The target was SYT1, an Arf guanine nucleotide exchange factor from Saccharomyces cerevisiae. Its binding site was a largely helical surface bordered by loops, and the binder was an antibody Fv. All structures and outcomes described here were computed, and no binding was measured.

Target sequence: SRRSSSIVNALSSFVNLRSSSLSSSRQQHLQQQQQLQQKLDVSLEDLPPVPAPEFSDSCKDFLIKLAPYGKFIGIILTEKDDEFKKNCLNYLLTNCFEFKNDPLDIALRKLLMFLELPKETQQIDRLIMAFSFAYYKAQKSYSKKKGIECPWSNADQVYFIAFSLLMLHTDYFNPNNKSKMTKHDFVDLVHNDKYSGGNEIPMAVLTYFYENVTAK

Starting Fv: VH: EVQLVQSGAEVKKPGASVKVSCKASGYTFKGYWIHWVRQAPGQGLEWIGGINPSWGGTRYRQKFQGRVTMTADTSTSTVYMELSSLRSEDTAVYYCARETRPDFRGTSPTGMDVWGQGTLVTVSS VL: DVQVTQSPSSLSASVGDRVTITCRSSQSLLAYYGYTYLSWYLHKPGKAPQLLIYEVSNRFSGVPDRFSGSGSGTDFTLTISSLQPEDFATYYCMQSRQLPYTFGQGTKVEIK

Modelled complex:
């Protein structure tokens, strides 16, 4: 039981997400905290002005200052092309999320369960790029520990697939879209892309991703 | 044959809006990004933004954010670019161009292979 | 944004001359799989731009052998080995590694 209290780790106590277990009372507590923030229907403009980082702040120090902003932390850290905030975002995703046992589609769902997707295109790109880097690191480290080959070649490949899944979801669930992208079209489009390594992902895995993303 | 055919020249006053069409034919419309690039008199080429008709996603250069809207009509294989709050410096030839390969991501090393013929938009008082 | 700087801004040359245009990016255009996101375009007044070279050195379909591209990382060159009358135009490099796409300022090649 004390091992299941790992949620009390530093920043983990604010954003910790158990990757494989949803039946524990700790997961229920986390869900209640998330629901309370959503129930309040708070927008970022309703919160106090975002503090500026101080010269001596570590990423951890600044993230602690951002903790009251909850789901908006991703929007805050991607607002500008800022190296310190990029490092803070990488720190958050590496240390406060657990991705090592997750297929990419599940890891992406976990990310978006706790962080609000920005509306601006460049912010979306920065968030998904940082996620993809953190996911790749976790997968590579896990594969090395298990003595197996990492299924991903690099973080840019992960980014390409993650972005493709996000766009597929947007296309599929858009009520104004009368001609949805079919499984065949999606798989062929991704698998034919050698420039971002989509061609290296087995068609069966891409089929799995399509089915999971388009399932209700 | 793959073609992009644009609407005709427009003359507008400052503060007005213009909507340029780009009709695609000869390929599978939903899958290819369509970009818009302009050239003002005496100036170089400037990327404005792009749209992917598959999911309706748009990407705009920051200086045009808030003034430009790109839409796609998959039933007619046509992309539209609307630019509002026109200024004299918006006088330019506007081109639509297709990404050479289909892609969700919207970037590739193969560039833009098919271009429309261009649409002159003149903004004068 | 990735900035792309082209030089010279103009040049004068005679038919038969060898012409070299350079393009410099503020960031590397090389991606993990070894592809470099740099293309070259030809633009004549009253005409649409035409793709000449993609991925640094690959000639687009129908582009004559006298056009060649080279370079890596941040530094790129377009070479016209023997200038022809139809080659007098403005040339642009463009990076497509990330959005927004950005063009060089252009190089106008004029008859001497």
């Amino acid at each position: 039981s004390r091992r299941s209290s790992s949620i009390v780790n530093a920043l983990s106590s604010f954003v910790n997400l158990r990757s494989s277990s949803l039946s524990s009372s700790r997961q229920q507590h986390l869900q209640q905290q998330q629901q309370l923030q959503q129930k309040l229907d708070v927008s970022l403009e309703d919160l106090p002005p975002v503090p500026a980082p101080e010269f001596s702040d570590s990423c951890k120090d600044f993230l602690i200052k951002l903790a009251p902003y909850g789901k908006f932390i991703g929007i805050i850290l991607t607002e500008k092309d800022d190296e310190f905030k990029k490092n803070c975002l990488n720190y958050l995703l590496t240390n406060c999320f657990e991705f090592k046992n997750d297929p990419l589609d599940i890891a992406l769902r976990k990310l978006l369960m706790f962080l609000e997707l920005p509306k601006e295109t460049q912010q979306i790109d920065r968030l998904i790029m940082a996620f993809s880097f953190a996911y790749y690191k976790a997968q590579k480290s896990y594969s090395k520990k298990k003595g197996i080959e990492c299924p991903w070649s690099n973080a840019d490949q992960v980014y390409f697939i993650a972005f493709s899944l996000l766009m597929l979801h947007t296309d599929y669930f858009n009520p104004n879209n009368k001609s949805k992208m079919t499984k065949h079209d999606f798989v062929d489009l991704v698998h034919n892309d050698k420039y971002s390594g989509g061609n290296e992902i087995p068609m069966a895995v891409l089929t799995y991703f399509y089915e999971n993303v388009t399932a209700k | 044959e793959v073609q992009l055919v644009q609407s005709g020249a427009e003359v507008k006053k400052p503060g007005a809006s213009v909507k340029v069409s780009c009709k695609a034919s000869g390929y599978t419309f939903k899958g290819y990004w369509i970009h818009w690039v302009r050239q003002a008199p005496g100036q170089g080429l400037e990327w404005i933004g792009g749209i992917n008709p598959s999911w309706g996603g748009t990407r705009y250069r920051q200086k045009f954010q808030g003034r430009v809207t790109m839409t796609a009509d998959t039933s007619t294989s046509t992309v539209y670019m609307e630019l509002s709050s026109l200024r004299s410096e918006d006088t330019a030839v506007y081109y639509c161009a297709r990404e050479t390969r289909p892609d969700f991501r919207g970037t590739s090393p193969t560039g833009m292979d098919v271009w429309g013929q261009g649409t002159l938009v003149t903004v004068s008082s | 944004d990735v900035q792309v700087t082209q030089s010279p801004s103009s040049l004068s040359a005679s038919v038969g001359d060898r012409v070299t245009i350079t393009c410099r990016s503020s960031q590397s255009l090389l991606a993990y799989y070894g592809y470099t996101y740099l293309s070259w375009y030809l633009h004549k007044p009253g005409k649409a731009p035409q793709l000449l070279i993609y991925e640094v050195s690959n000639r687009f379909s129908g582009v004559p052998d006298r056009f060649s591209g080279s370079g890596s990382g941040t530094d790129f060159t377009l070479t016209i080995s023997s200038l022809q009358p139809e080659d007098f135009a403005t040339y642009y490099c463009m990076q497509s590694r990330q959005l927004p796409y950005t063009f060089g300022q252009g190089t106008k090649v004029e008859i001497k």

Binder residues are marked HC (heavy chain) or LC (light chain), unmarked residues belong to the target, and numbering is sequential along each chain. The starting Fv served as the first working design.

## Mutant 1

HC F104→A, HC T110→F and LC A31→L were combined. HC F104 had grazed target F163 and M167, HC T110 had rested against Y195, and LC A31 had lacked a stable contact.

The mutations left the Fv a weaker predicted binder and were dropped. No reliable binding pose emerged, so contacts could not explain the loss.

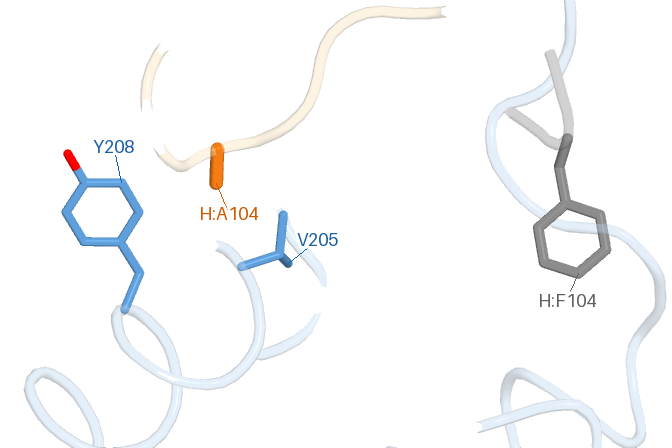
HC F104→A near target V205 and Y208, with the old binder superposed on the new pose (old side chain gray, new orange, target blue). Dashes in these pictures mark polar contacts in a single prediction; the description keeps to bonds found in a majority of the models.

## Mutant 2

HC G57→T and HC R59→K in CDR-H2 accompanied LC A31→Y in CDR-L1. Of the old residues, only HC R59 had held a contact, against target T121.

Following these mutations, predicted binding was greatly enhanced, and this became the working design. In a shifted pose, LC Y31 hydrogen-bonded to D125 and lay against M129. LC Y32 reached R126, LC Y33 reached A130, and HC D113 hydrogen-bonded to Y195. Neither new HC residue touched the target consistently. Tyrosine's hydroxyl and ring plausibly suited the acidic and nonpolar patch, but its contribution was not isolated.

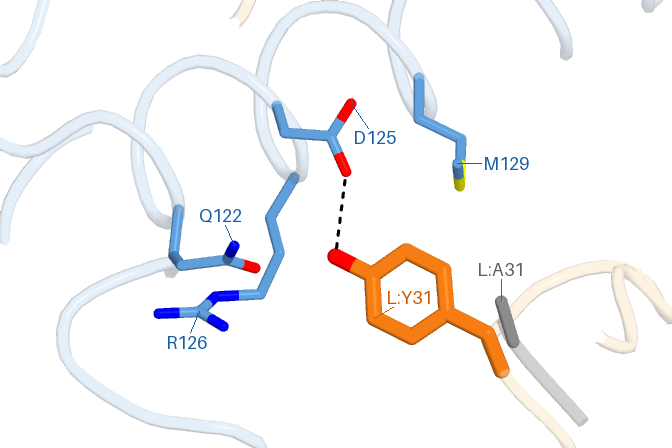
LC A31→Y near target Q122, D125, R126 and M129, with the old binder superposed on the new pose.

## Mutant 3

HC T100→I was combined with the reversions HC T57→G and HC K59→R. HC T100, in CDR-H3, had lain against target Y195, while the other two had lacked stable partners.

Predicted binding deteriorated sharply, and the working design was retained. The complex could not be modelled reliably, leaving the cause unresolved.

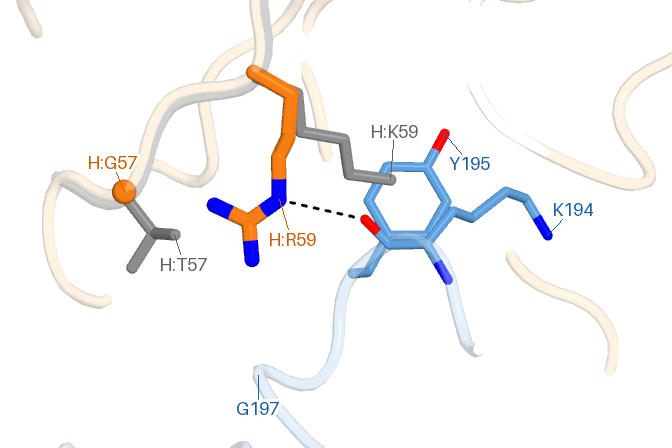
HC K59→R and HC T57→G near target K194, Y195 and G197, with the old binder superposed on the new pose.

## Mutant 4

HC T57→G and HC K59→R were next joined by HC R101→H. This CDR-H3 arginine had formed a salt bridge with target D156 and a hydrogen bond with S196.

The combination was predicted to be strongly unfavorable for binding and was dropped. No dependable pose was found. The shorter, mostly neutral histidine may have forfeited the salt bridge, although the reversions could also have been responsible.

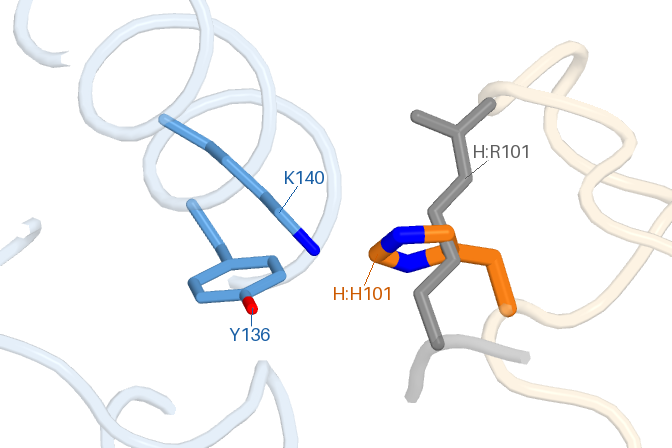
HC R101→H near target Y136 and K140, with the old binder superposed on the new pose.

## Mutant 5

HC K30→I in CDR-H1 accompanied HC T57→G and HC K59→R. HC K30 had formed a salt bridge with target D171 and hydrogen-bonded to the S179 backbone.

In this variant, predicted recognition was far poorer, and the working design stood. The pose was again uncertain. The reversions shared by mutants 3 to 5 suggested a common cause, perhaps glycine loosening CDR-H2, but they were never tested alone.

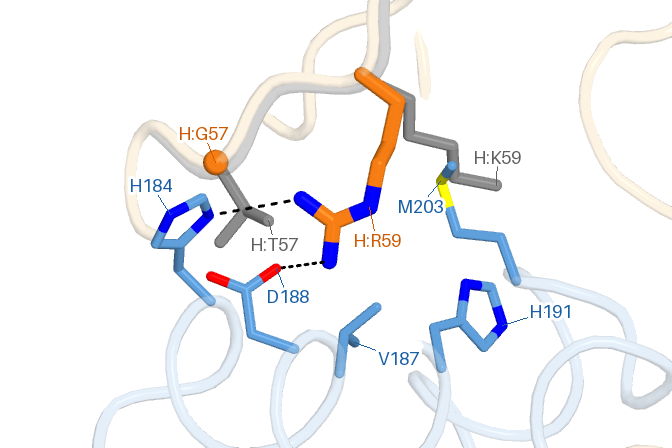
HC K59→R and HC T57→G near target H184, D188 and H191, with the old binder superposed on the new pose.

## Mutant 6

HC D103→S was paired with LC Y31→V. HC D103, in CDR-H3, had lacked a stable contact, whereas LC Y31 had engaged target D125 and M129.

The pair left the Fv a weaker predicted binder and was dropped. The pose moved, with HC S103 only brushing Y159 and F163, and LC V31 brushing K86. Contacts appeared at R3 and D188, but others at R126, Y159 and M167 disappeared. Valine's short reach and missing hydroxyl may have contributed.

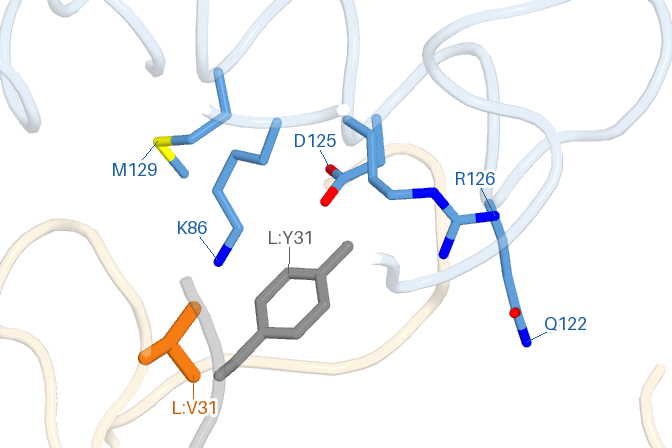
LC Y31→V near target K86, D125, R126 and M129.

## Mutant 7

The same positions received HC D103→F and LC Y31→L, again replacing the unengaged aspartate and the tyrosine that had contacted target D125 and M129.

Following these mutations, predicted binding was probably reduced, so the working design was kept. HC F103 settled among S164, M167, M181, F186 and L189, while LC L31 retained only M129. HC K30 lost its salt bridge, and HC R105 its hydrogen bond to Y159. The added nonpolar packing may not have offset the lost polar contacts.

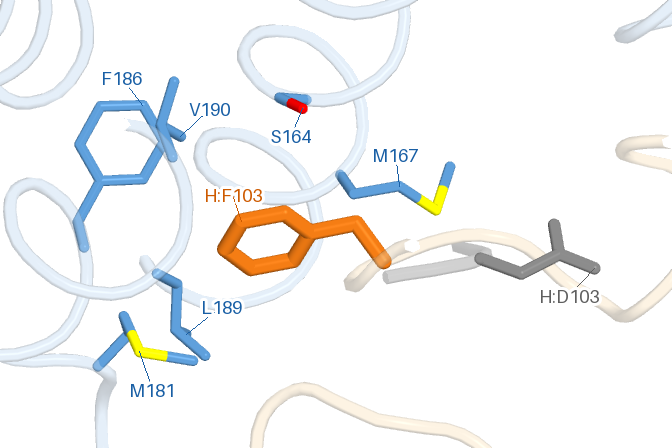
HC D103→F near target M167, M181, F186 and L189.

## Mutant 8

HC D103→T and HC R105→G both lay in CDR-H3. Unlike the unengaged aspartate, HC R105 had formed a salt bridge with target D125, hydrogen-bonded to Y159, and leaned on Y159 and F163.

Predicted binding improved, and both mutations were carried forward. The pose shifted, and the HC G105 backbone hydrogen-bonded to Q122 and D125, while HC T103 lightly touched D125, Y159 and F163. HC W55 gained packing against I7 and F163, and HC T57 against T121, although some packing elsewhere was lost. Removing the long side chain may have let the backbone approach the helix, but neither mutation was tested separately.

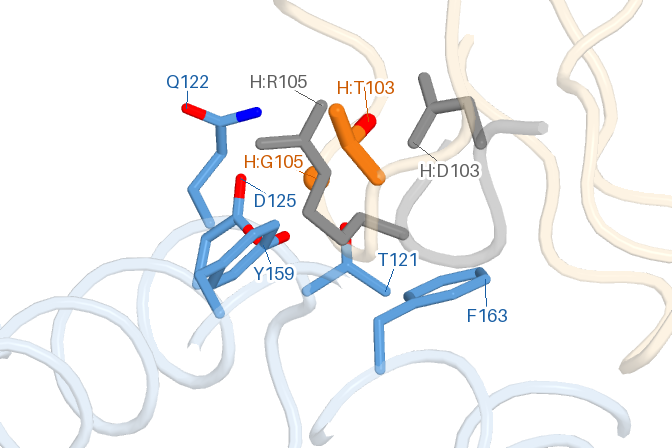
HC R105→G and HC D103→T near target Q122, D125, Y159 and F163.

## Mutant 9

HC G56→Q added a side chain in CDR-H2, where glycine had only grazed target R3.

The mutation was neutral for predicted binding and was not adopted. Glutamine found no lasting partner, which probably explained the lack of benefit. HC F104 gained I7, while HC T57 lost T121 and HC T110 lost Y195.

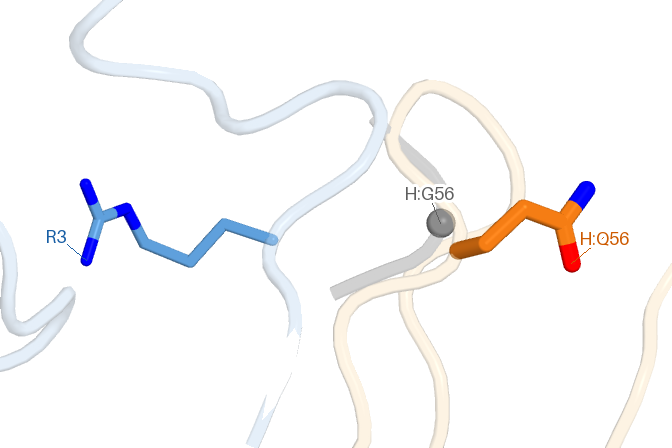
HC G56→Q near target R3.

## Mutant 10

HC T110→W enlarged a CDR-H3 residue that had rested against target Y195.

In this variant, predicted recognition was intact but no better, and the working design was unchanged. Tryptophan covered both D156 and Y195, and HC R101 reached F160, but LC Y32 and LC Y33 lost contacts with M129. These gains and losses may have cancelled.

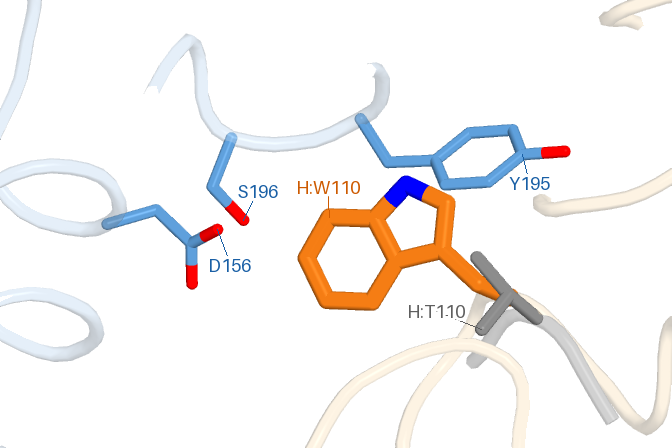
HC T110→W near target D156, Y195 and S196.

## Mutant 11

HC T110→Y replaced the same threonine beside target Y195.

This mutation left the Fv a stronger predicted binder and entered the working design. Tyrosine kept the Y195 packing and hydrogen-bonded to D156, and HC R101 again reached F160. Because tryptophan had brought no net gain, the benefit probably came from a well-placed hydroxyl on a ring that spared the LC contacts.

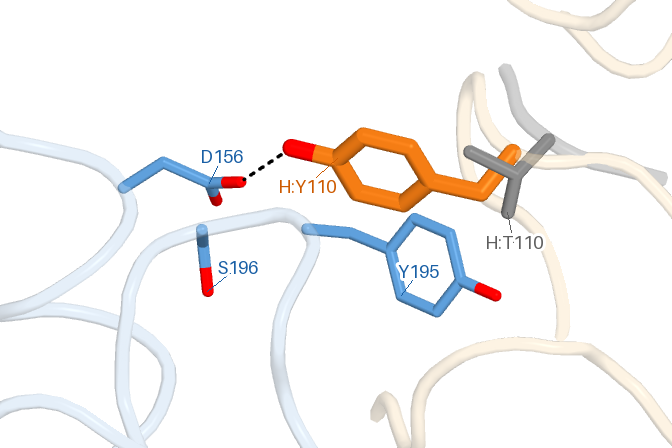
HC T110→Y near target D156, Y195 and S196.

## Mutant 12

HC K59→Q was paired with HC F104→Y. By this stage, HC K59 formed a salt bridge with target E120. HC F104 sat among I124, I128, Y159, F163 and L166, with backbone hydrogen bonds to D125 and Y159.

Following these mutations, predicted binding was essentially unaltered, and neither was kept. HC Q59 hydrogen-bonded to Q122, while HC Y104 preserved the backbone bonds and much of the packing. An exchanged polar contact and a conserved ring apparently sufficed.

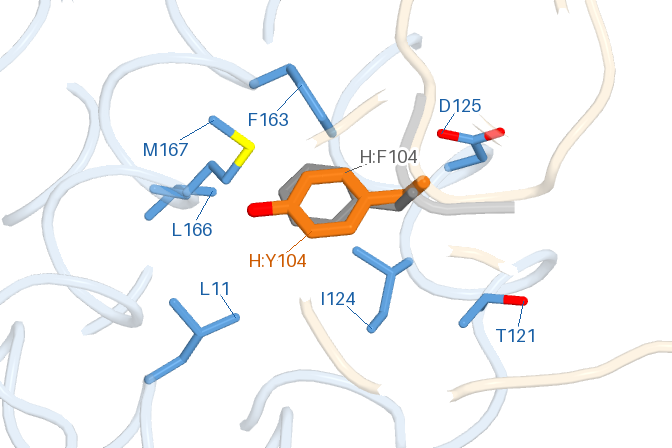
HC F104→Y near target I124, D125, F163 and L166.

## Mutant 13

HC K30→T removed the lysine that had paired with target D171 and hydrogen-bonded to the S179 backbone.

Predicted binding held steady, and the lysine was retained. Threonine merely skimmed M167, M181 and L189. The salt bridge thus appeared dispensable, perhaps because the cost of stripping water from its charges offset their attraction.

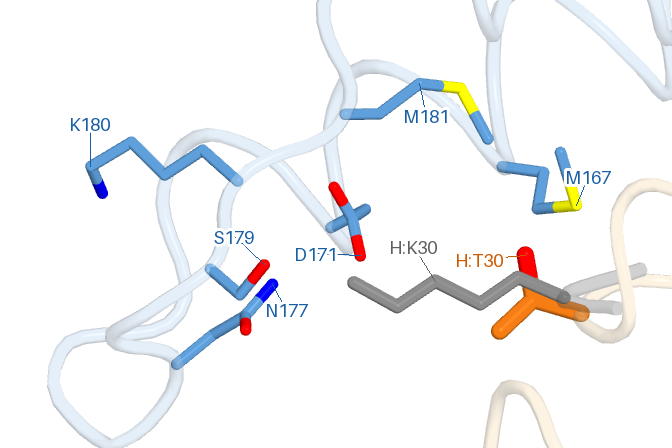
HC K30→T near target M167, D171, S179 and M181.

## Mutant 14

HC T28→V replaced a CDR-H1 threonine that had hydrogen-bonded to target D188 and the D185 backbone and had touched L189.

The mutation was neutral for predicted binding and was not adopted. The similarly shaped valine fitted against D185, D188 and L189 without those hydrogen bonds, suggesting that they added little net stability.

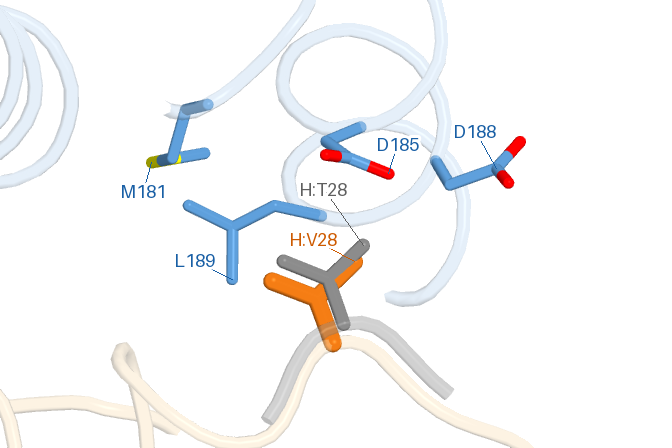
HC T28→V near target D185, D188 and L189.

## Final design and target preferences

Mutant 11 was the best design overall, with far better predicted binding than the start and a confidently modelled interface. It carried HC G57→T, HC R59→K, HC D103→T, HC R105→G, HC T110→Y and LC A31→Y.

Final Fv: VH: EVQLVQSGAEVKKPGASVKVSCKASGYTFKGYWIHWVRQAPGQGLEWIGGINPSWGTTKYRQKFQGRVTMTADTSTSTVYMELSSLRSEDTAVYYCARETRPTFGGTSPYGMDVWGQGTLVTVSS VL: DVQVTQSPSSLSASVGDRVTITCRSSQSLLYYYGYTYLSWYLHKPGKAPQLLIYEVSNRFSGVPDRFSGSGSGTDFTLTISSLQPEDFATYYCMQSRQLPYTFGQGTKVEIK

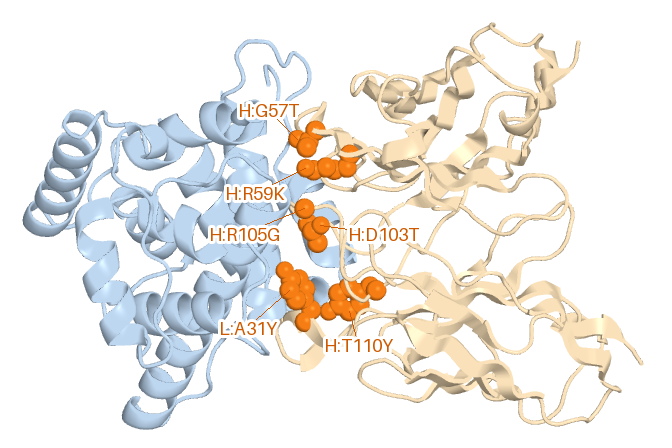
The final complex, with the target pale blue, the binder pale orange and side chains differing from the start as orange spheres.

The predictions favored an interface centered on CDR-H3. An aromatic ring at HC 104 occupied the nonpolar patch around target I124, F163 and L166. Glycine at HC 105, introduced with threonine at HC 103, offered its backbone to Q122 and D125. Arginine at HC 101 paired with D156, and tyrosine at HC 110, the only individually isolated gain, bridged D156 and Y195. Around this core, HC W55 covered I7, F163 and M167, while LC Y32 and LC Y33 gathered around M129.

The predictions disfavored combinations that restored glycine and arginine at HC 57 and 59, or that placed valine or leucine at LC 31, although tyrosine there held no stable contact in the final model. Extra bulk alone at HC 56 or 110 brought no benefit, whereas the polar contacts of HC 28 and 30 could each be given up at little predicted cost.